Substitutions in a minibinder against an FmdE domain protein

The starting design was a 63-residue minibinder against a formylmethanofuran dehydrogenase subunit E domain-containing protein from Planctomycetota. Every structure here, and every gain, loss or neutral effect, was computed rather than measured.

Target: MTASLGFLSVRRHPEHGYFGGYLITNHVARPLEFHCTMPVRPSRAQMLLYGPTIDAFVCGEQIAKALVGKAKVKPTVVLTDCPAVLALSSVCTANSAHLQFEPGGETSNFHIPQGSPGELLSLRIEPWHLSILAAQPELETPLTACLSQLGSNFDLTEPFQRVVDALLEAHPIAKAA

Starting design: MKRFFNIVRILYKQTEEQGLGGAVFTARFDFESGAITLEPEEDSEKFEELIARAEELAEEEEQ

Backbone model:
């Protein structure tokens, strides 16, 4: 069975809000769909009342829910460079995991939100290091099955660079100092 | 893909002008067909007008 993969990134600008991008590829990283959001700015009331949980709400429950929910291709797994995206699990069914790597394209004005989606469990699926929600330990099995079938030269980090580059192309204001 | 990025940029500008930055608005590009789909957070006459205007302006830029 040929797997499809999702690569979901969220970046935050202090002034312009949260930018979501989502690339779906086949098992050899050829693109099938690309999605992006208009920048999402939480209201003042949301900022106040969610406090330290704001990133999980915006990134997971709003942005990732919309990107995953609107996609026509439903990938076997959804990987993210933003742990807060994993909060999508409360509102959507997906085999989602955070890929642990040093992301490119971060600046002080365009960075990966750091808020926690909840308690995390670390996984190693050689050569990759991932995190999943501790409440969803059953995801290890489908993630392992999918990622173990990929070719040994498949760089799971490379598609995230495509997403970030596309976000910057779509939103040049994110480049402004 | 050029038209896709143009539509996204135009739509963002319009949502900012209308004070709609809290709404989750998405755009999808299908690589097989080249189809572009704009998905508002909710169906409303206002969002339908924003989509139509963004598509119109993107068409003008390509000519």
């Amino acid at each position: 069975m040929t797997a499809s993969l999702g690569f979901l990134s969220v970046r935050r600008h202090p002034e312009h809000g949260y930018f979501g991008g989502y690339l779906i590829t086949n098992h050899v990283a050829r693109p099938l769909e690309f999605h992006c959001t208009m920048p999402v700015r939480p209201s003042r009331a949301q900022m106040l009342l969610y406090g330290p949980t704001i990133d999980a709400f915006v990134c997971g429950e709003q942005i990732a829910k919309a990107l995953v929910g609107k996609a026509k291709v439903k990938p076997t797994v959804v990987l993210t460079d933003c742990p807060a995206v994993l909060a999508l699990s409360s509102v959507c069914t997906a085999n989602s995991a955070h890929l642990q790597f040093e992301p490119g394209g971060e600046t002080s004005n365009f960075h990966i939100p750091q808020g926690s989606p909840g308690e995390l469990l670390s996984l190693r699926i050689e050569p990759w290091h991932l995190s999943i929600l501790a409440a969803q330990p059953e995801l290890e099995t489908p993630l392992t099955a999918c990622l173990s079938q990929l070719g040994s030269n498949f760089d799971l980090t490379e598609p995230f660079q495509r997403v970030v580059d596309a976000l910057l192309e779509a939103h040049p204001i994110a480049k402004a100092a | 893909m050029k038209r896709f990025f143009n539509i996204v940029r135009i739509l963002y500008k319009q949502t900012e002008e209308q004070g709609l930055g809290g709404a989750v608005f998405t755009a999808r590009f299908d690589f097989e067909s080249g189809a572009i789909t704009l998905e508002p957070e909710e169906d409303s006459e206002k969002f339908e007008e924003l989509i139509a205007r963004a598509e119109e302006l993107a068409e003008e830029e390509e000519q």

The binder's first strand and flanking loops paired backbone to backbone with target Leu32, Phe34, Cys36 and Met38. Its first helix lay across Cys36, Met38 and the target's Glu169–Pro172 stretch. Below, substituted residues are the binder's, and the partners they touch are the target's.

The first step, Val8Ala, shortened a helix residue resting on Cys36, Met38 and Ala170. The variant was predicted to grip the target less firmly than the start. Alanine only grazed those residues, probably underfilling a hydrophobic patch, and binder Arg9 lost its salt bridge to Glu169.

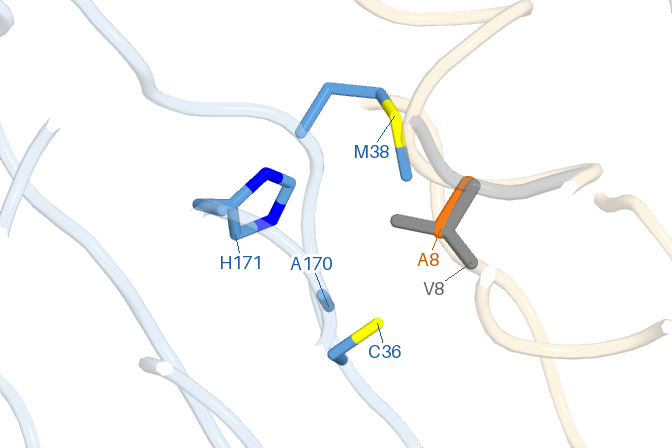
Val8Ala beside Cys36, Met38 and Ala170, with the old side chain gray, the new one orange and target residues blue. Each close-up shows one of several predicted models, with close polar atoms joined by dashes; the description keeps to bonds found in a majority of the models.

Next came Tyr12Phe, Gly21Ala, Thr26Ile and Glu39Lys, at positions touching Pro39, Arg41, Leu67 and Lys70 respectively. The predicted effect was weaker binding. Phe12 and Ile26 gained packing, but Lys39 replaced a salt bridge to Lys70 with a like charge, one possible cause.

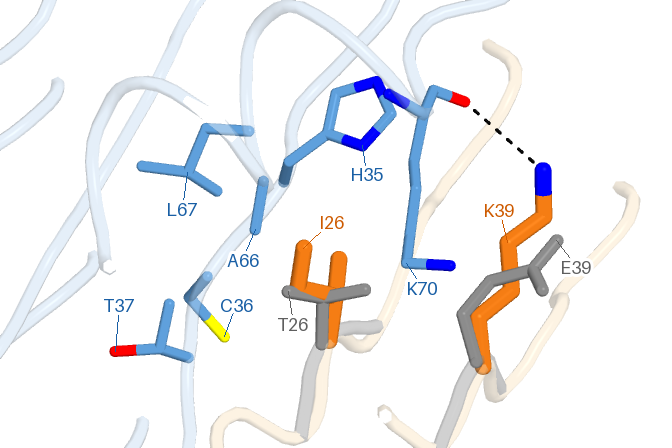
Thr26Ile and Glu39Lys near target His35, Ala66, Leu67 and Lys70.

Phe5Asn, Val24Ser, Ala27Met and Phe31Met followed. Phe5 had covered Ala166, Glu169 and Ala170, Val24 met Val40 and Gln62, Ala27 paired with Cys36, and Phe31 spanned Pro31 to Phe34. In the model, the set rendered the binder far less sticky. The pose shifted, Asn5 reached only Pro172, Ser24 lost steady contact, and Met31 lost the backbone bond to Leu32. Shedding hydrophobic surface at several sites probably loosened the fit.

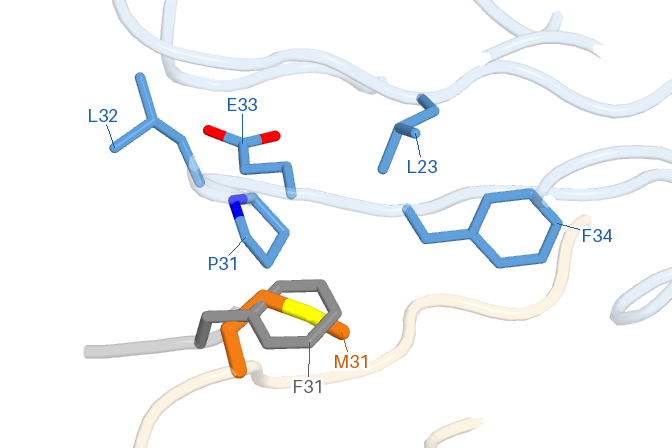
Phe31Met beside target Pro31, Leu32, Glu33 and Phe34.

Val8Ala, Arg9Lys, Leu11Ala and Glu16Phe altered the helix, where Val8 and Leu11 shared Met38, Arg9 bridged to Glu169, and Glu16 to Arg41. Were the binder to take these on, the expected result would be a large loss of binding. Both alanines scarcely reached Met38, plausibly leaving it underpacked. Lys9 kept its bridge but sat near Lys175, while Phe16 traded its bridge for packing on His16 and Arg41.

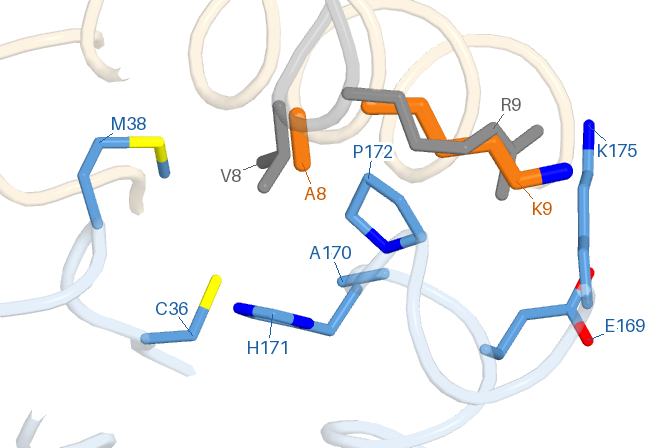
Arg9Lys and Val8Ala near Met38, Glu169, Ala170 and Lys175.

Val8Arg, Arg9Tyr, Leu11Tyr and Glu39Asp changed both residues on Met38 and the partners of Glu169 and Lys70. Against the running best, still the starting design, they were predicted to leave a far poorer binder. No reliable pose emerged. Arginine and tyrosine may have been too bulky and polar for the Met38 patch.

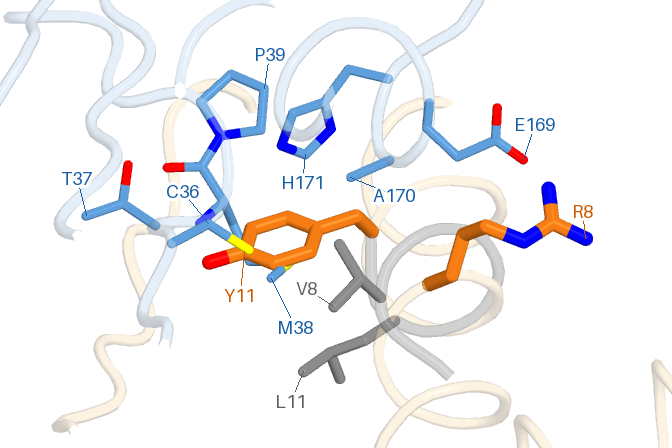
Val8Arg and Leu11Tyr, overlaid on the earlier pose, near Cys36, Met38 and Ala170.

Tyr12Arg replaced a helix ring lying on Pro39. It yielded a binder predicted to grip more firmly, and became the running best. Arginine kept Pro39 and added Ile173, suggesting that its long, flexible chain could bridge the two.

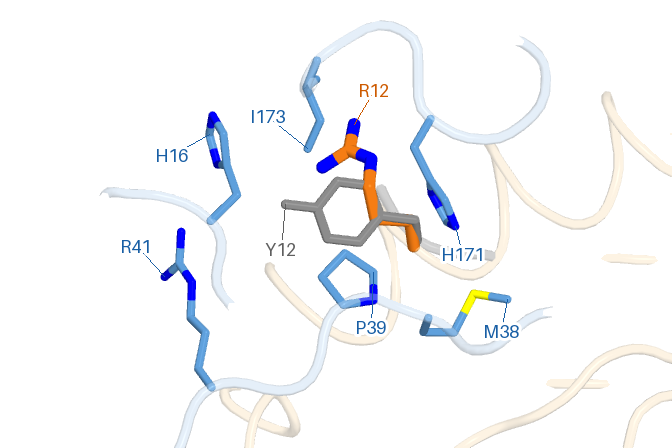
Tyr12Arg near Pro39, His171 and Ile173.

Gly21Thr and Ala23Gln altered the loop, where Gly21 made a backbone bond with Arg41 and Ala23 brushed Val40. Binding was predicted to be neither stronger nor weaker, and the pair was dropped. Thr21 added packing and a hydrogen bond to Arg41, perhaps offset by binder Val24 leaving Val40.

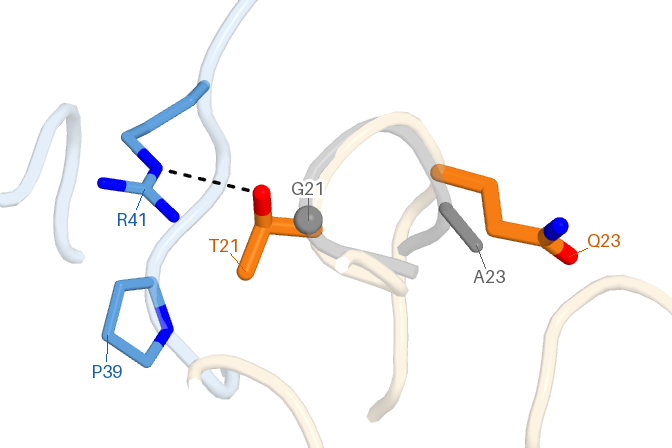
Gly21Thr and Ala23Gln near Pro39 and Arg41.

Phe5Tyr and Asp30Glu changed the ring over Ala166, Glu169 and Ala170 and a strand acid close to the like-charged Glu33. Together they made the modelled binder stickier, and both were carried forward. The longer Glu30 reached Lys72, plausibly exchanging repulsion for a salt bridge. Tyr5 kept Glu169 and Ala170, while binder Arg9 let go of Glu169 and Pro172.

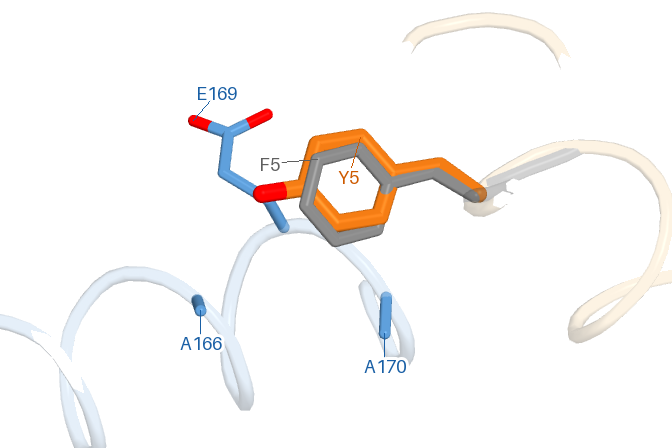
Phe5Tyr beside Ala166, Glu169 and Ala170.

Ala27Gln, Arg28Leu, Glu30Met and Phe31Leu rewrote the pairing segment. Ala27 had bonded to Cys36, Arg28 to the Lys70 backbone, Glu30 to Lys72 and Phe31 to Leu32. The computed result was a large loss of binding, with no dependable pose. Removing polar links and a ring together may have unseated the strand.

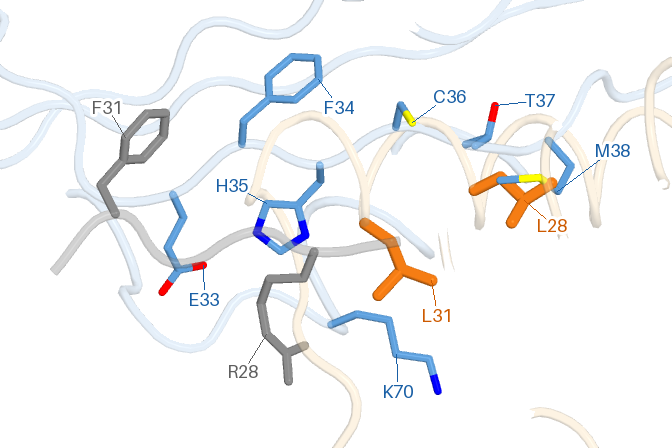
Phe31Leu and Arg28Leu, overlaid on the earlier pose, near Phe34, His35 and Lys70.

Arg12His, Phe25Met, Thr26Phe and Phe31Leu changed the residues on Pro39 and Ile173, on Met38, on Thr37, and on Pro31 to Phe34, respectively. They were predicted to leave a much poorer binder than the running best. His12 bonded to His171 but lost Ile173, and Leu31 fell short of Phe34. Those losses may have outweighed the new packing of Phe26 on Ala66 and Lys70.

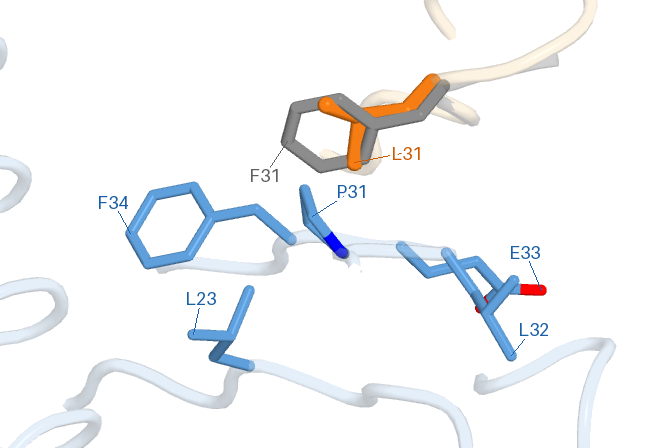
Phe31Leu beside target Pro31, Leu32, Glu33 and Phe34.

Arg9Gln replaced a side chain that by now only skimmed Ala170. The variant was predicted to grip about as firmly and was not kept. Glutamine bonded to the Glu169 backbone and met Pro172, contacts that apparently counted for little.

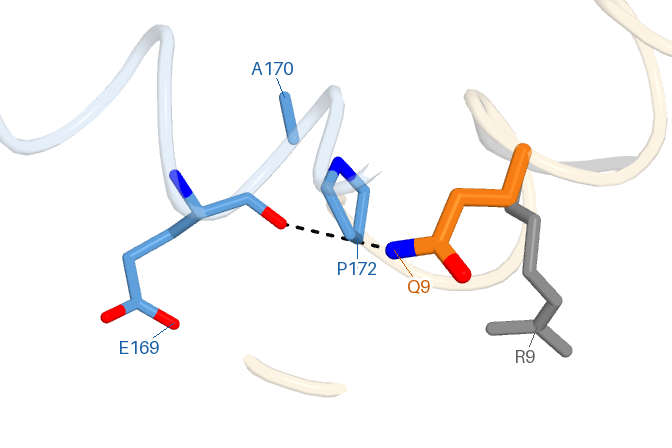
Arg9Gln near Glu169, Ala170 and Pro172.

Then came Thr15Val, Gly21Thr, Phe29Ile and Glu42Asp. Thr15 had grazed Met38, Gly21 and Phe29 made backbone bonds with Arg41 and Phe34, and Glu42 had no steady partner. The predicted effect was stronger binding, and all four entered the running best. Thr21 and Ile29 added packing to their backbone bonds. Binder Arg12 left Ile173 to hydrogen-bond with His171 and the Ala170 backbone, while Glu30 eased off Lys72. The new contacts may explain the gain, but no substitution could be credited alone.

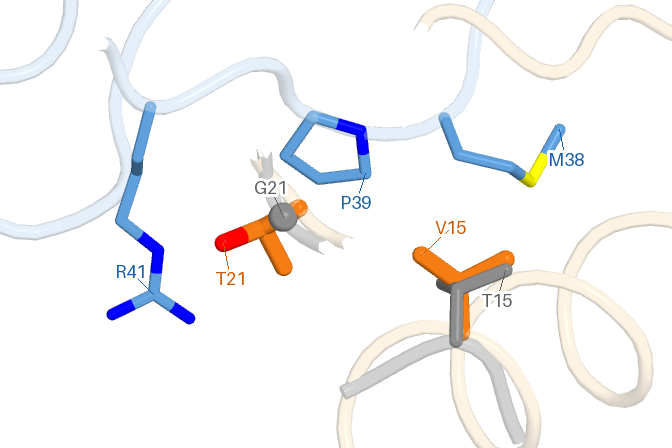
Gly21Thr and Thr15Val near Met38, Pro39 and Arg41.

Tyr5Phe reverted the ring on Glu169 and Ala170. The modelled binder was no more or less sticky, so tyrosine stayed. Phenylalanine regained Ala166. The hydroxyl seemed dispensable, hinting that Asp30Glu had driven the earlier paired gain.

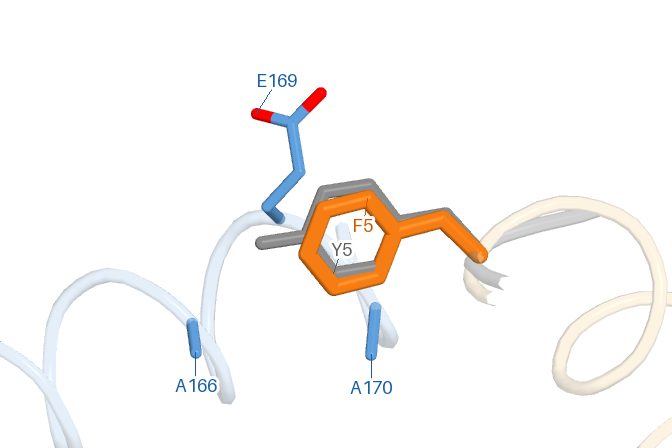
Tyr5Phe beside Ala166, Glu169 and Ala170.

Glu16Ile and Glu30Thr replaced one acid lacking steady contact and another now just brushing Leu32, Glu33 and Lys72. Essentially no change in binding was expected, and neither was kept. Ile16 grazed Pro39 and Ile173, and Thr30 grazed Leu32 and Glu33, so both positions appeared peripheral in this design.

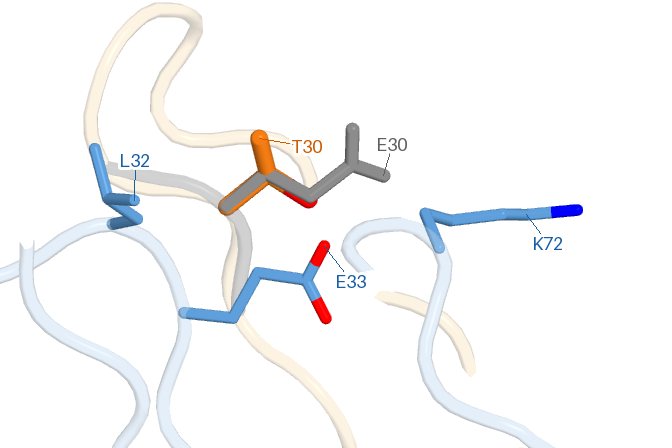
Glu30Thr near Leu32, Glu33 and Lys72.

Arg12Lys, Thr21Ile, Phe25Val and Glu30Asp changed the partner of Ala170 and His171, the residues on Arg41 and Met38, and the acid near Glu33. The prediction was a far poorer binder than the running best. Lys12 kept only Pro39, and Asp30 restored the like-charge encounter with Glu33. Both plausibly contributed, as might the smaller Val25, although it still touched Met38.

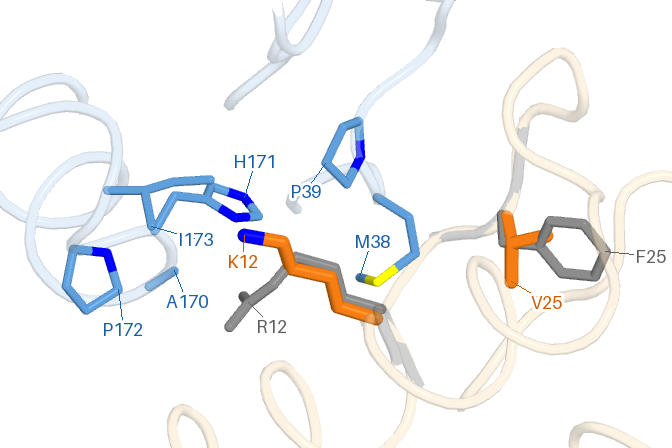
Arg12Lys and Phe25Val near Met38, Pro39, Ala170 and His171.

Glu16Ala trimmed a helix residue with no steady partner. It yielded a binder predicted to grip just as firmly and was set aside. Alanine made no steady contact either, consistent with a position off the interface.

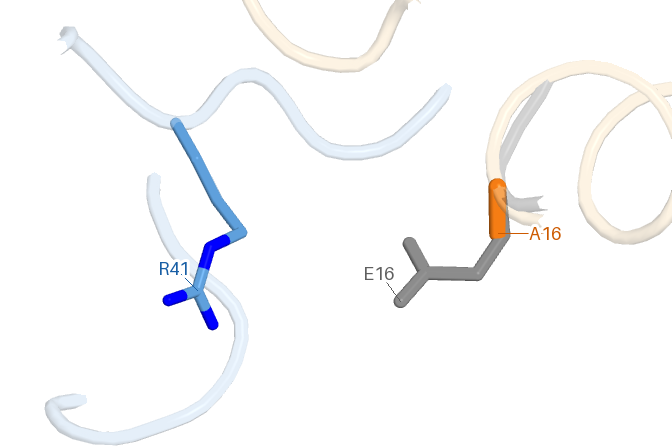
Glu16Ala near Arg41.

Val8Asn, Arg28Gln, Phe31Arg and Glu39Arg replaced the residues on the Met38 patch, on His35 and Lys72, on Pro31 to Phe34, and on Lys70, respectively. The predicted effect was much weaker binding, and no trustworthy pose was found. Polar groups at two hydrophobic sites and a positive charge facing Lys70 were all possible causes.

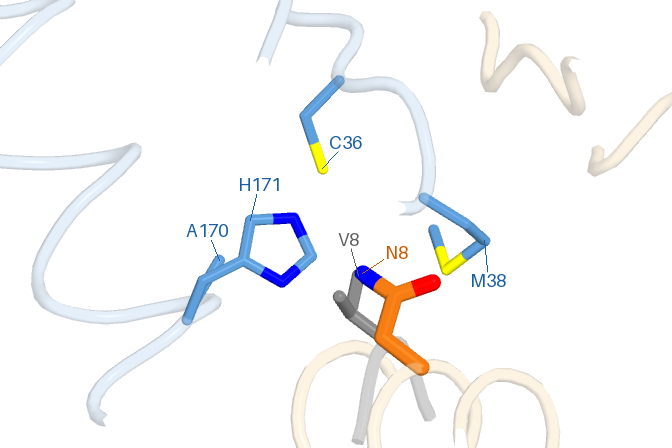
Val8Asn, overlaid on the earlier pose, near Cys36, Met38 and Ala170.

The best design overall carried Phe5Tyr, Tyr12Arg, Thr15Val, Gly21Thr, Phe29Ile, Asp30Glu and Glu42Asp. It was predicted to bind far better than the start, with a confidently modelled interface.

Final design: MKRFYNIVRILRKQVEEQGLTGAVFTARIEFESGAITLEPEDDSEKFEELIARAEELAEEEEQ

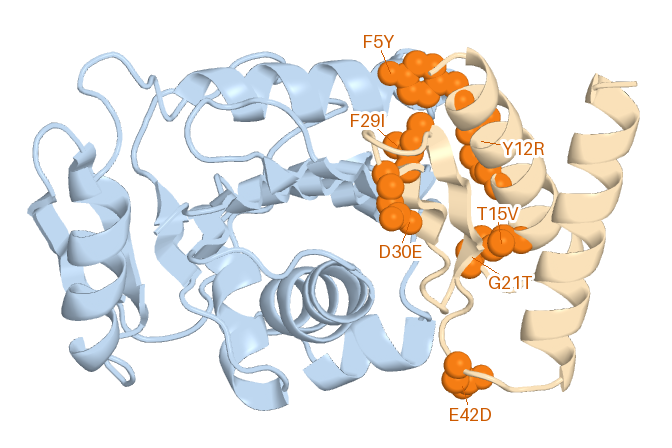
The whole final complex, with the target pale blue, the binder pale orange and side chains differing from the start as orange spheres.

The predictions favor a binder whose positions 25, 27, 29 and 31 pair with the target's strand from Met38 to Leu32, with nonpolar Phe4, Val8, Leu11 and Phe25 covering the Phe34, Cys36 and Met38 surface. Single substitutions support valine over alanine at 8, arginine over tyrosine at 12, and either phenylalanine or tyrosine at 5. Grouped substitutions suggest, less certainly, phenylalanine at 31, isoleucine at 29, Arg28 bonding to the Lys70 backbone, and an acid at 39 facing Lys70. Positions 9 and 16 appear tolerant. The predictions discourage small or polar side chains on the Met38 patch, loss of the ring at 31, aspartate at 30 beside target Glu33, and positive charge at 39.